Student: The target is an anti-sigma factor from Nocardia, or possibly one domain of it: MGMVEKVSPDAGTTAVGFQVPADAAQLMMVRALTETIALVADFGIDEATDIRLAVDEVVSALIVDAAAGSVIDCTFTASDTTMDVRVAAVTTTAGGPDTAGFGWHIVSTLTQWVKTESSDYDAAVGGHPTVVEFRWARGGTDVD

The starting design is a 77-residue minibinder: SEDEERVEMFEELAEELEEAGGVDSEEFEEILEQIKEEIDEIWELLDAGEDPSEIRRLMSSVAKKLFKLRDIINANQ

Computed backbone of the complex, before any changes:
């Protein structure tokens, strides 16, 4: 699975993404691609590490409940001071990641905001379309 | 405040990991102690009404260490 640059409607932003099989064996690839994407977008090493940790936790949580044979689709949209990440999966249950759980609380701390939405079962894809989105922001996680 | 709520949550998560640990690991105990020290430092800054950027840095540091403790626990399961 390779990287695909996605067109952004906002001037001064760039969107890129990748798809990997929903399999824990792919987490090493997800980590490497995420770090590379963040560094290419001109985030520093420590900033890229924060982004990678958040992605790793979100992708790991989705893989646990992923429908057999499904893929994880990650999209990264960078601005000068933020990285917006959208992770799409097909899960076997509705509800998405446990928002009261350990990993969600940590991701919520590392990011400006994080949210998830899961749709009704879709027979065409064999599960529940589920999305997690978050924004990592340079300079803080506080609400304005 | 939101910062106070997050620090309280970190305290709860650290306690949960400590209780769940059952890990005979010097690394685990060292990281847990570092978390407690950083949480104390965050409270001191919050009480003083000081430097929100330093509070944010410490929050991130604690969050990363909490992930590390969870990884150590999972590796010993």
């Amino acid at each position: 699975m390779g990287m695909v640059e996605k067109v952004s409607p906002d001037a001064g932003t760039t969107a890129v993404g990748f798809q990997v099989p929903a399999d824990a064996a792919q987490l090493m690839m997800v980590r490497a691609l995420t770090e590379t994407i963040a560094l290419v977008a001109d985030f520093g090493i420590d900033e890229a590490t924060d982004i990678r940790l958040a992605v790793d936790e979100v992708v790991s949580a989705l893989i646990v409940d992923a429908a057999a044979g499904s893929v994880i689709d990650c999209t990264f949209t960078a601005s000068d001071t933020t990285m917006d990440v959208r992770v799409a999966a097909v899960t076997t249950t509705a509800g998405g990641p446990d928002t009261a759980g350990f990993g969600w609380h940590i991701v919520s701390t590392l990011t400006q905001w994080v949210k998830t939405e899961s749709s009704d079962y879709d027979a065409a894809v064999g599960g529940h379309p589920t999305v997690v989105e978050f924004r990592w922001a340079r300079g803080g996680t506080d609400v304005d | 405040s939101e910062d106070e709520e997050r620090v309280e949550m970190f305290e709860e998560l650290a306690e949960e990991l400590e209780e769940a640990g059952g890990v005979d690991s010097e690394e685990f105990e060292e990281i847990l102690e570092q978390i407690k020290e950083e949480i104390d430092e965050i409270w001191e800054l919050l009480d003083a009404g000081e430097d929100p950027s330093e509070i944010r840095r410490l929050m991130s540091s604690v969050a990363k260490k909490l992930f590390k403790l969870r990884d150590i626990i999972n590796a010993n399961q």

How does it sit?

Tutor: Every structure and binding verdict here comes from computation, not experiment. The binder uses helices 1 and 3. From helix 1, M9, F10, L13 and L17 cover a helical stretch of the target bearing F102, H105, I106 and T109, while R6 touches T109 and hydrogen-bonds to T141. From helix 3, A63 meets the target's L110, L66 and F67 lie against F102 and I106, and F67 also reaches L53 and E57. The binder's R70 rests on F102 and forms a salt bridge with E57. Each design is compared with the best so far, the reference.

Student: Does R6T/M59Y gain or lose affinity for the target?

Tutor: Neither; predicted affinity is conserved, and the reference stays. T6 keeps contact with the target's T109 but loses the hydrogen bond to T141, which suggests that bond matters little. Y59 in helix 3 only grazes L110, as methionine grazed T109.

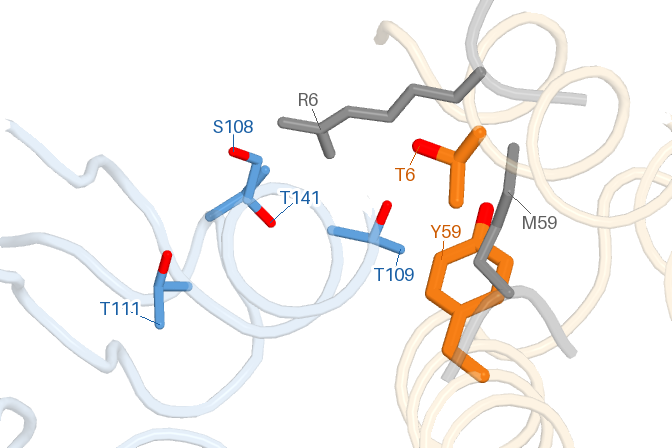
R6T/M59Y near the target's S108, T109, T111 and T141, with old side chains gray, new ones orange and target residues blue. The close-ups each come from a single predicted structure, whose polar contacts are dashed; the text counts only contacts that most of the models share.

Student: Does R6M/A63E compromise recognition?

Tutor: Yes, predicted recognition is severely compromised, with no reliable placement of the binder. A63 lay against the target's L110, where a larger, charged side chain plausibly fits badly, though R6M may contribute.

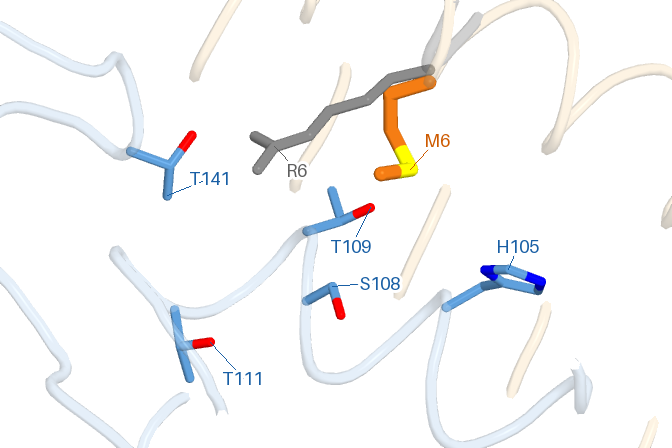
R6M laid onto the reference pose, near the target's H105, S108, T109 and T141.

Student: Good or bad for binding: R6G/A63Q?

Tutor: Very bad, by prediction, and again the pose is uncertain. Glutamine is uncharged, so size at 63 may be the trouble. But G6 also gives up arginine's contacts and could loosen helix 1.

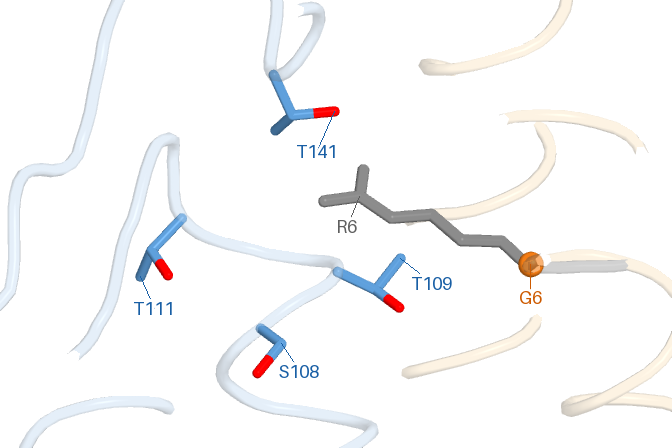
R6G laid onto the reference pose, near the target's S108, T109, T111 and T141.

Student: Is binding lower or higher after E33S/F67V?

Tutor: Much higher in the prediction, making this the reference. V67 keeps phenylalanine's contacts with the target's L53, F102 and I106 but no longer touches E57. The pose shifts: A63 moves from L110 to T109, R6 hydrogen-bonds to T109, and L66 leaves I106. A smaller hydrophobic group may let the helices settle better. Position 33 in helix 2 has no lasting target contact, so F67V is the likelier cause, though it isn't tested alone.

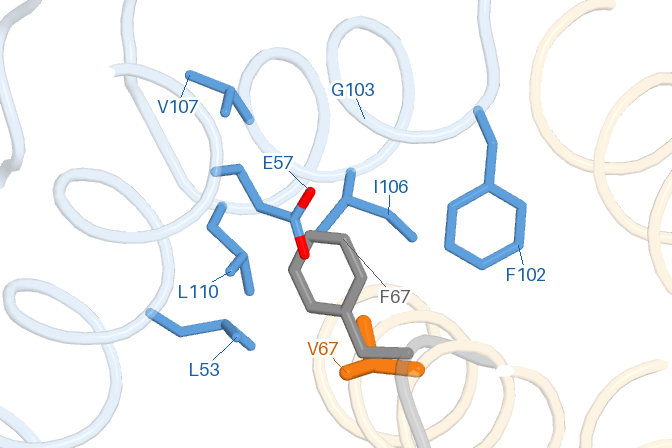
F67V among target residues including L53, E57, F102 and I106.

Student: Does M9H/S60Y/V67N bring about stronger binding?

Tutor: No, predicted binding weakens. H9 still meets the target's H105, and Y60, where serine only brushed the surface, hydrogen-bonds to D50 and W136. But N67 keeps only L53, losing F102 and I106. A polar amide on that hydrophobic patch may cost more than the new bonds return.

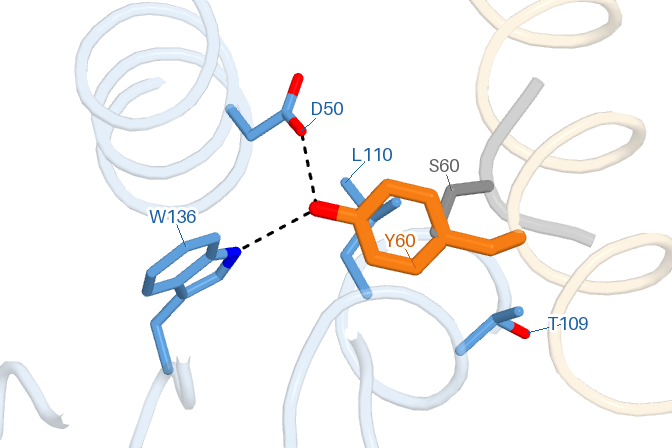
S60Y beside the target's D50, T109, L110 and W136.

Student: Is binding preserved, improved or reduced following M59R/R70V?

Tutor: Greatly reduced, the model predicts, and it finds no dependable pose. Valine cannot replace R70's salt bridge to the target's E57 and has less reach toward F102. R59 also puts a charge where methionine skimmed T109, so either mutation could be responsible.

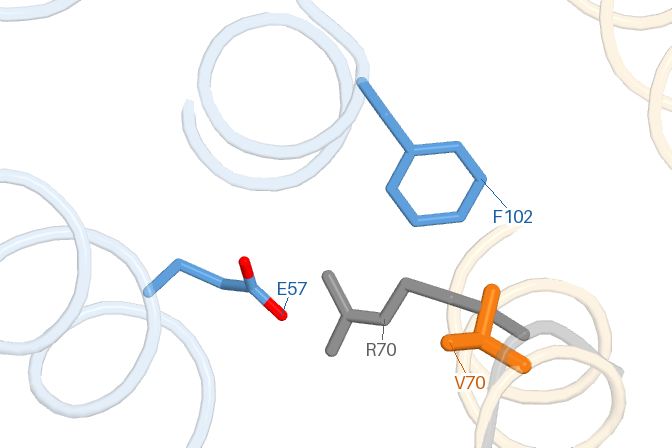
R70V laid onto the reference pose, near the target's E57 and F102.

Student: Does affinity rise or fall with R6T/M9I?

Tutor: Neither; computed affinity holds, as does the reference. I9 lies against the target's H105 just as methionine did. T6 gives up hydrogen bonds to T109 and the S108 backbone, so those look dispensable, unless I9 compensates.

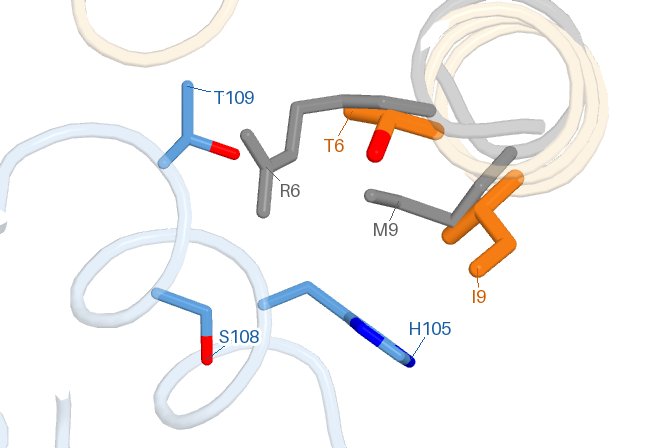
R6T/M9I beside the target's H105, S108 and T109.

Student: Is recognition compromised by M9I/S53K?

Tutor: No, predicted recognition improves, and this becomes the reference. I9 keeps the contact with the target's H105. K53 in helix 3, where serine had no steady partner, just reaches D142, while the binder's R56 gains contact with D142 and a hydrogen bond to T141. Positive charge near that aspartate may help, as may isoleucine with R6 retained.

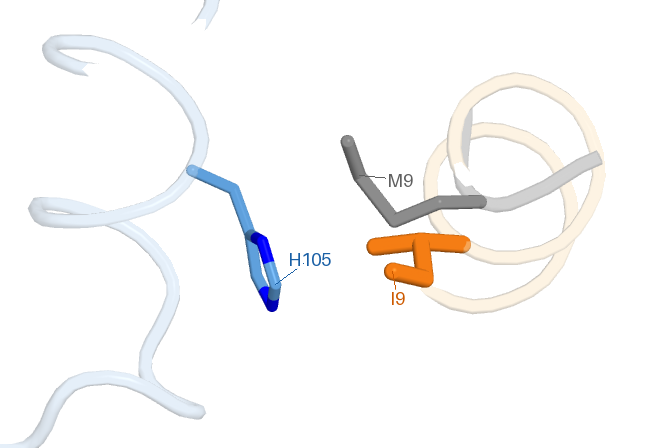
M9I against the target's H105.

Student: Is A20T/E44A good or bad for binding?

Tutor: Neither, in the prediction, so it isn't kept. These positions, in helices 1 and 2, have no lasting target contact before or after. R56's hydrogen bond to the target's T141 disappears without apparent cost.

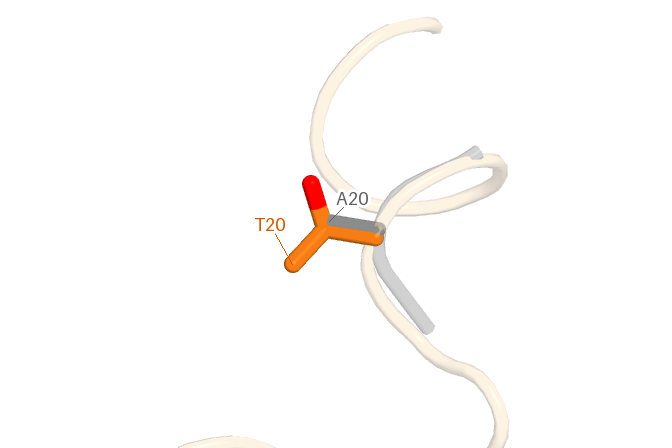
A20T, with no target residue close enough to be drawn.

Student: Does R56F/A63N leave binding lower or higher?

Tutor: Lower, as modelled. F56 trades arginine's salt bridge with the target's D142 for contacts with W136, G139 and G140. N63 hydrogen-bonds to T109 and touches L110, but the pose shifts and L66 leaves F102. The lost charge or the extra bulk at 63 could explain it.

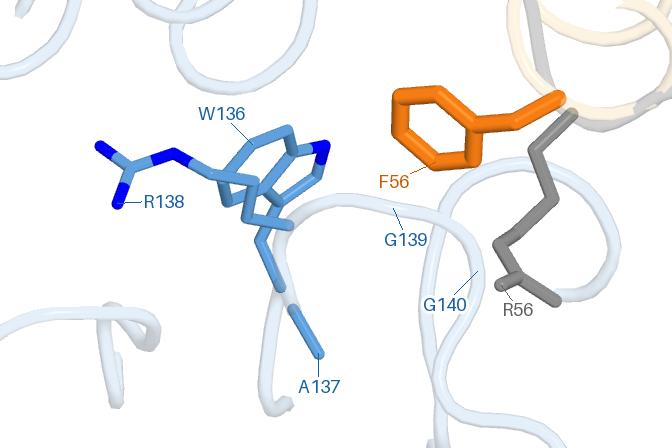
R56F near the target's W136, G139 and G140, with the old binder laid onto the new pose.

Student: Does S60D/L66G strengthen binding?

Tutor: No, predicted binding weakens sharply. Leucine lay against the target's F102, whereas glycine scarcely reaches it and tends to destabilize helices. D60 meanwhile presses a charge against hydrophobic L110. Both are plausible costs.

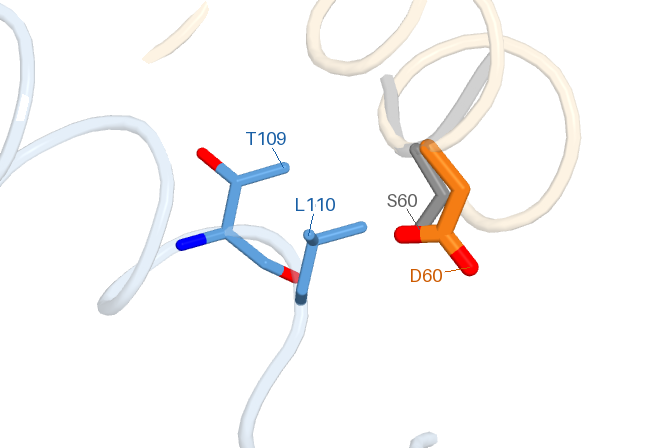
S60D beside the target's T109 and L110.

Student: Does R6E/R56W/A63G preserve, improve or reduce binding?

Tutor: It reduces predicted binding greatly. E6 still hydrogen-bonds to the target's T109, but W56 lies on G139 and G140 without the D142 salt bridge, and G63 loses T109, only brushing I106. Alanine may be the size that fits at 63, although three mutations blur the cause.

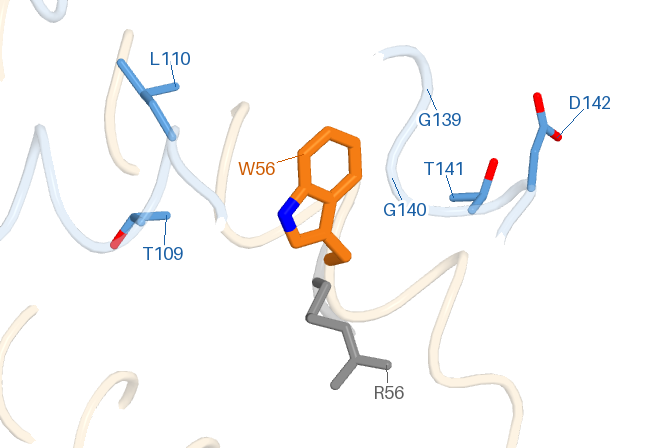
R56W near the target's G139, G140, T141 and D142.

Student: Is affinity gained or lost with R6Q/S60I?

Tutor: Neither; expected affinity is conserved, and the reference stands. Q6 loses arginine's hydrogen bond to the target's T109 and only skims that residue and H105, again suggesting some freedom here. I60 brushes T109 and L110 as serine did.

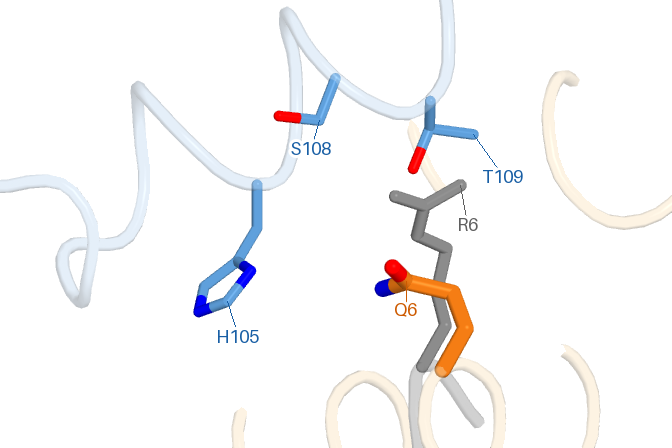
R6Q beside the target's H105, S108 and T109.

Student: Does recognition suffer with F10L/I39L/S60V?

Tutor: No, predicted recognition improves, and this is now the reference. L10 touches the target's T109 more lightly than phenylalanine did, V60 grazes D50, T109 and L110, and position 39 in helix 2 stays off the interface. L17 regains contact with F102, while R6 loses its bond to T109. A smaller residue at 10 may let helix 1 settle onto F102, but the contacts don't single out a cause.

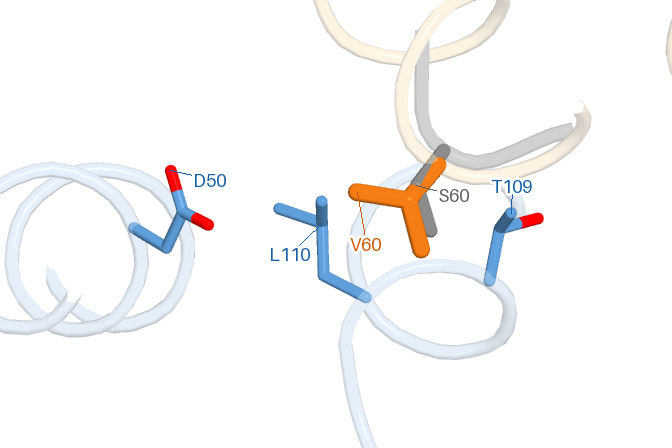
S60V beside the target's D50, T109 and L110.

Student: Good or bad for binding: M59T/L66N/R70K?

Tutor: Very bad, the prediction says, despite many new contacts in a shifted pose. T59 meets the target's I106, T109 and L110, N66 hydrogen-bonds to E57 while still touching F102, and K70 forms salt bridges with the target's D56 and E57. However, position 70 and L17 both leave F102, and A63 leaves T109. Extra polar bonds apparently don't replace nonpolar cover on F102.

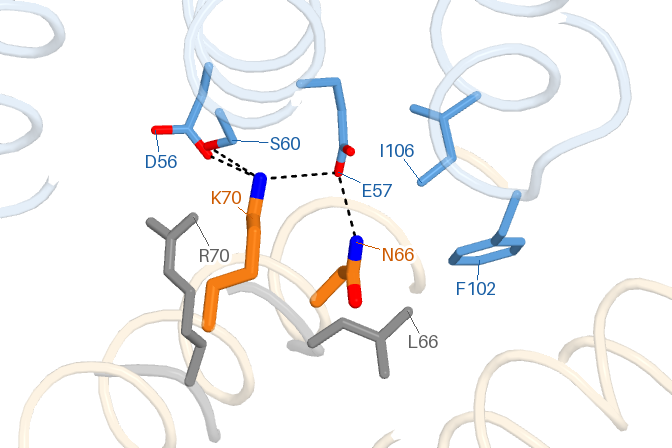
L66N/R70K near the target's D56, E57, S60, F102 and I106, with the old binder laid onto the new pose.

Student: Is binding lower or higher after L17I/R70Q?

Tutor: Lower, by prediction. Both new side chains still touch the target's F102, but neutral glutamine loses the salt bridge to E57. That is the clearest loss, though isoleucine's shape may also matter.

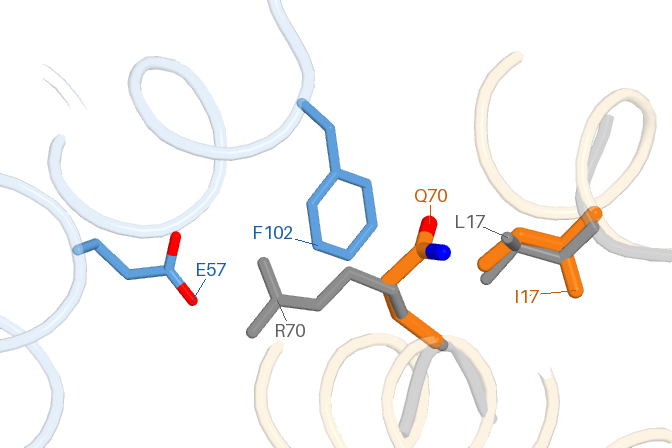
L17I/R70Q beside the target's E57 and F102.

Student: Does L10M/L66V/R70Q bring about stronger binding?

Tutor: No, computed binding is far weaker. Q70 again lacks the bridge to the target's E57. M10 now meets H105, and V66 still touches F102, but L17 loses that ring and R6 loses T109. The larger drop suggests an added cost from M10 or the shorter V66.

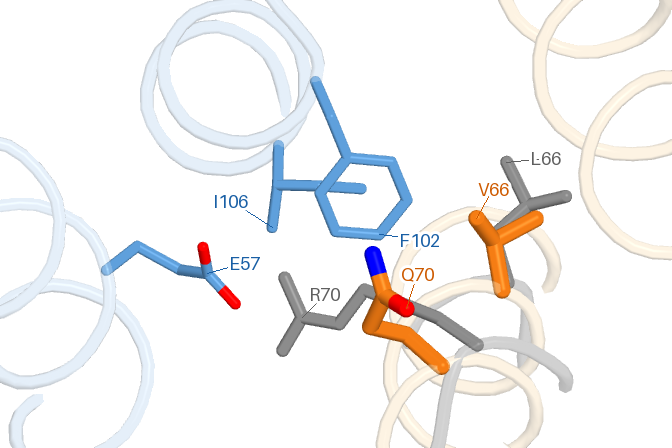
L66V/R70Q beside the target's E57, F102 and I106.

Student: Is binding preserved, improved or reduced following L10T/L17Y/M59A?

Tutor: Greatly reduced, as predicted. T10 gains a hydrogen bond to the target's H105, Y17 still meets F102, and A59 grazes T109 as before. These contacts don't explain the drop; tyrosine's bulk or poorer packing within the binder might.

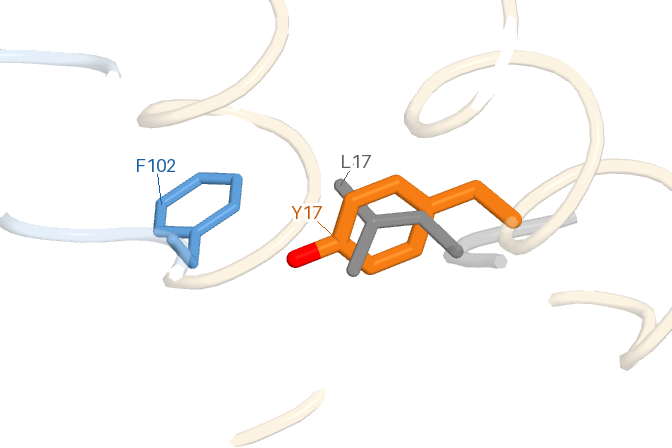
L17Y beside the target's F102.

Student: Which design is best overall?

Tutor: The one carrying M9I/F10L/E33S/I39L/S53K/S60V/F67V, which has a confidently modelled interface and is predicted to bind far better than the start: SEDEERVEILEELAEELEEAGGVDSEEFEEILSQIKEELDEIWELLDAGEDPKEIRRLMVSVAKKLVKLRDIINANQ

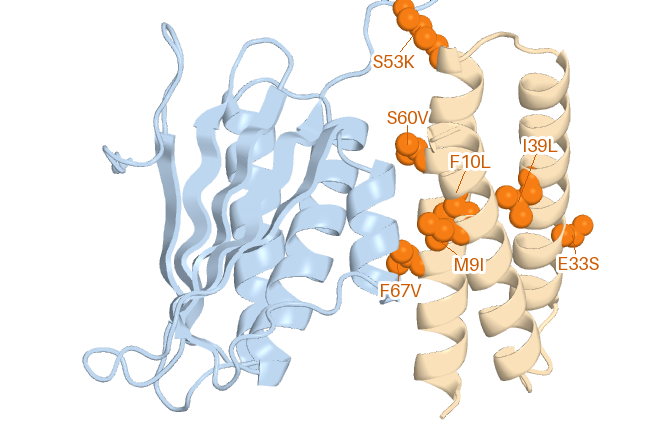
The final complex, with the target pale blue, the binder pale orange and side chains that differ from the start as orange spheres.

Student: What does this target want from a binder?

Tutor: The predictions favor closely fitted nonpolar side chains over its F102, H105, I106 and L53. The binder's L13, L17 and L66 cover F102, I9 and L13 meet H105, and a compact V67 sits on L53 and I106. They favor alanine at 63, against the target's T109, and positive charges facing its acids: R70 pairs with E57 while also covering F102, and K64 pairs with D50, though 64 is never varied. Positive charge toward D142 may help too.

Position 6 tolerates threonine or glutamine, and 60 accepts serine, valine or isoleucine. The predictions disfavor designs that replace A63, L66 or R70, make 67 polar, or put an aromatic residue at 17 or 56, and added hydrogen bonds don't rescue them. Since the mutations always come in groups, each preference is an inference.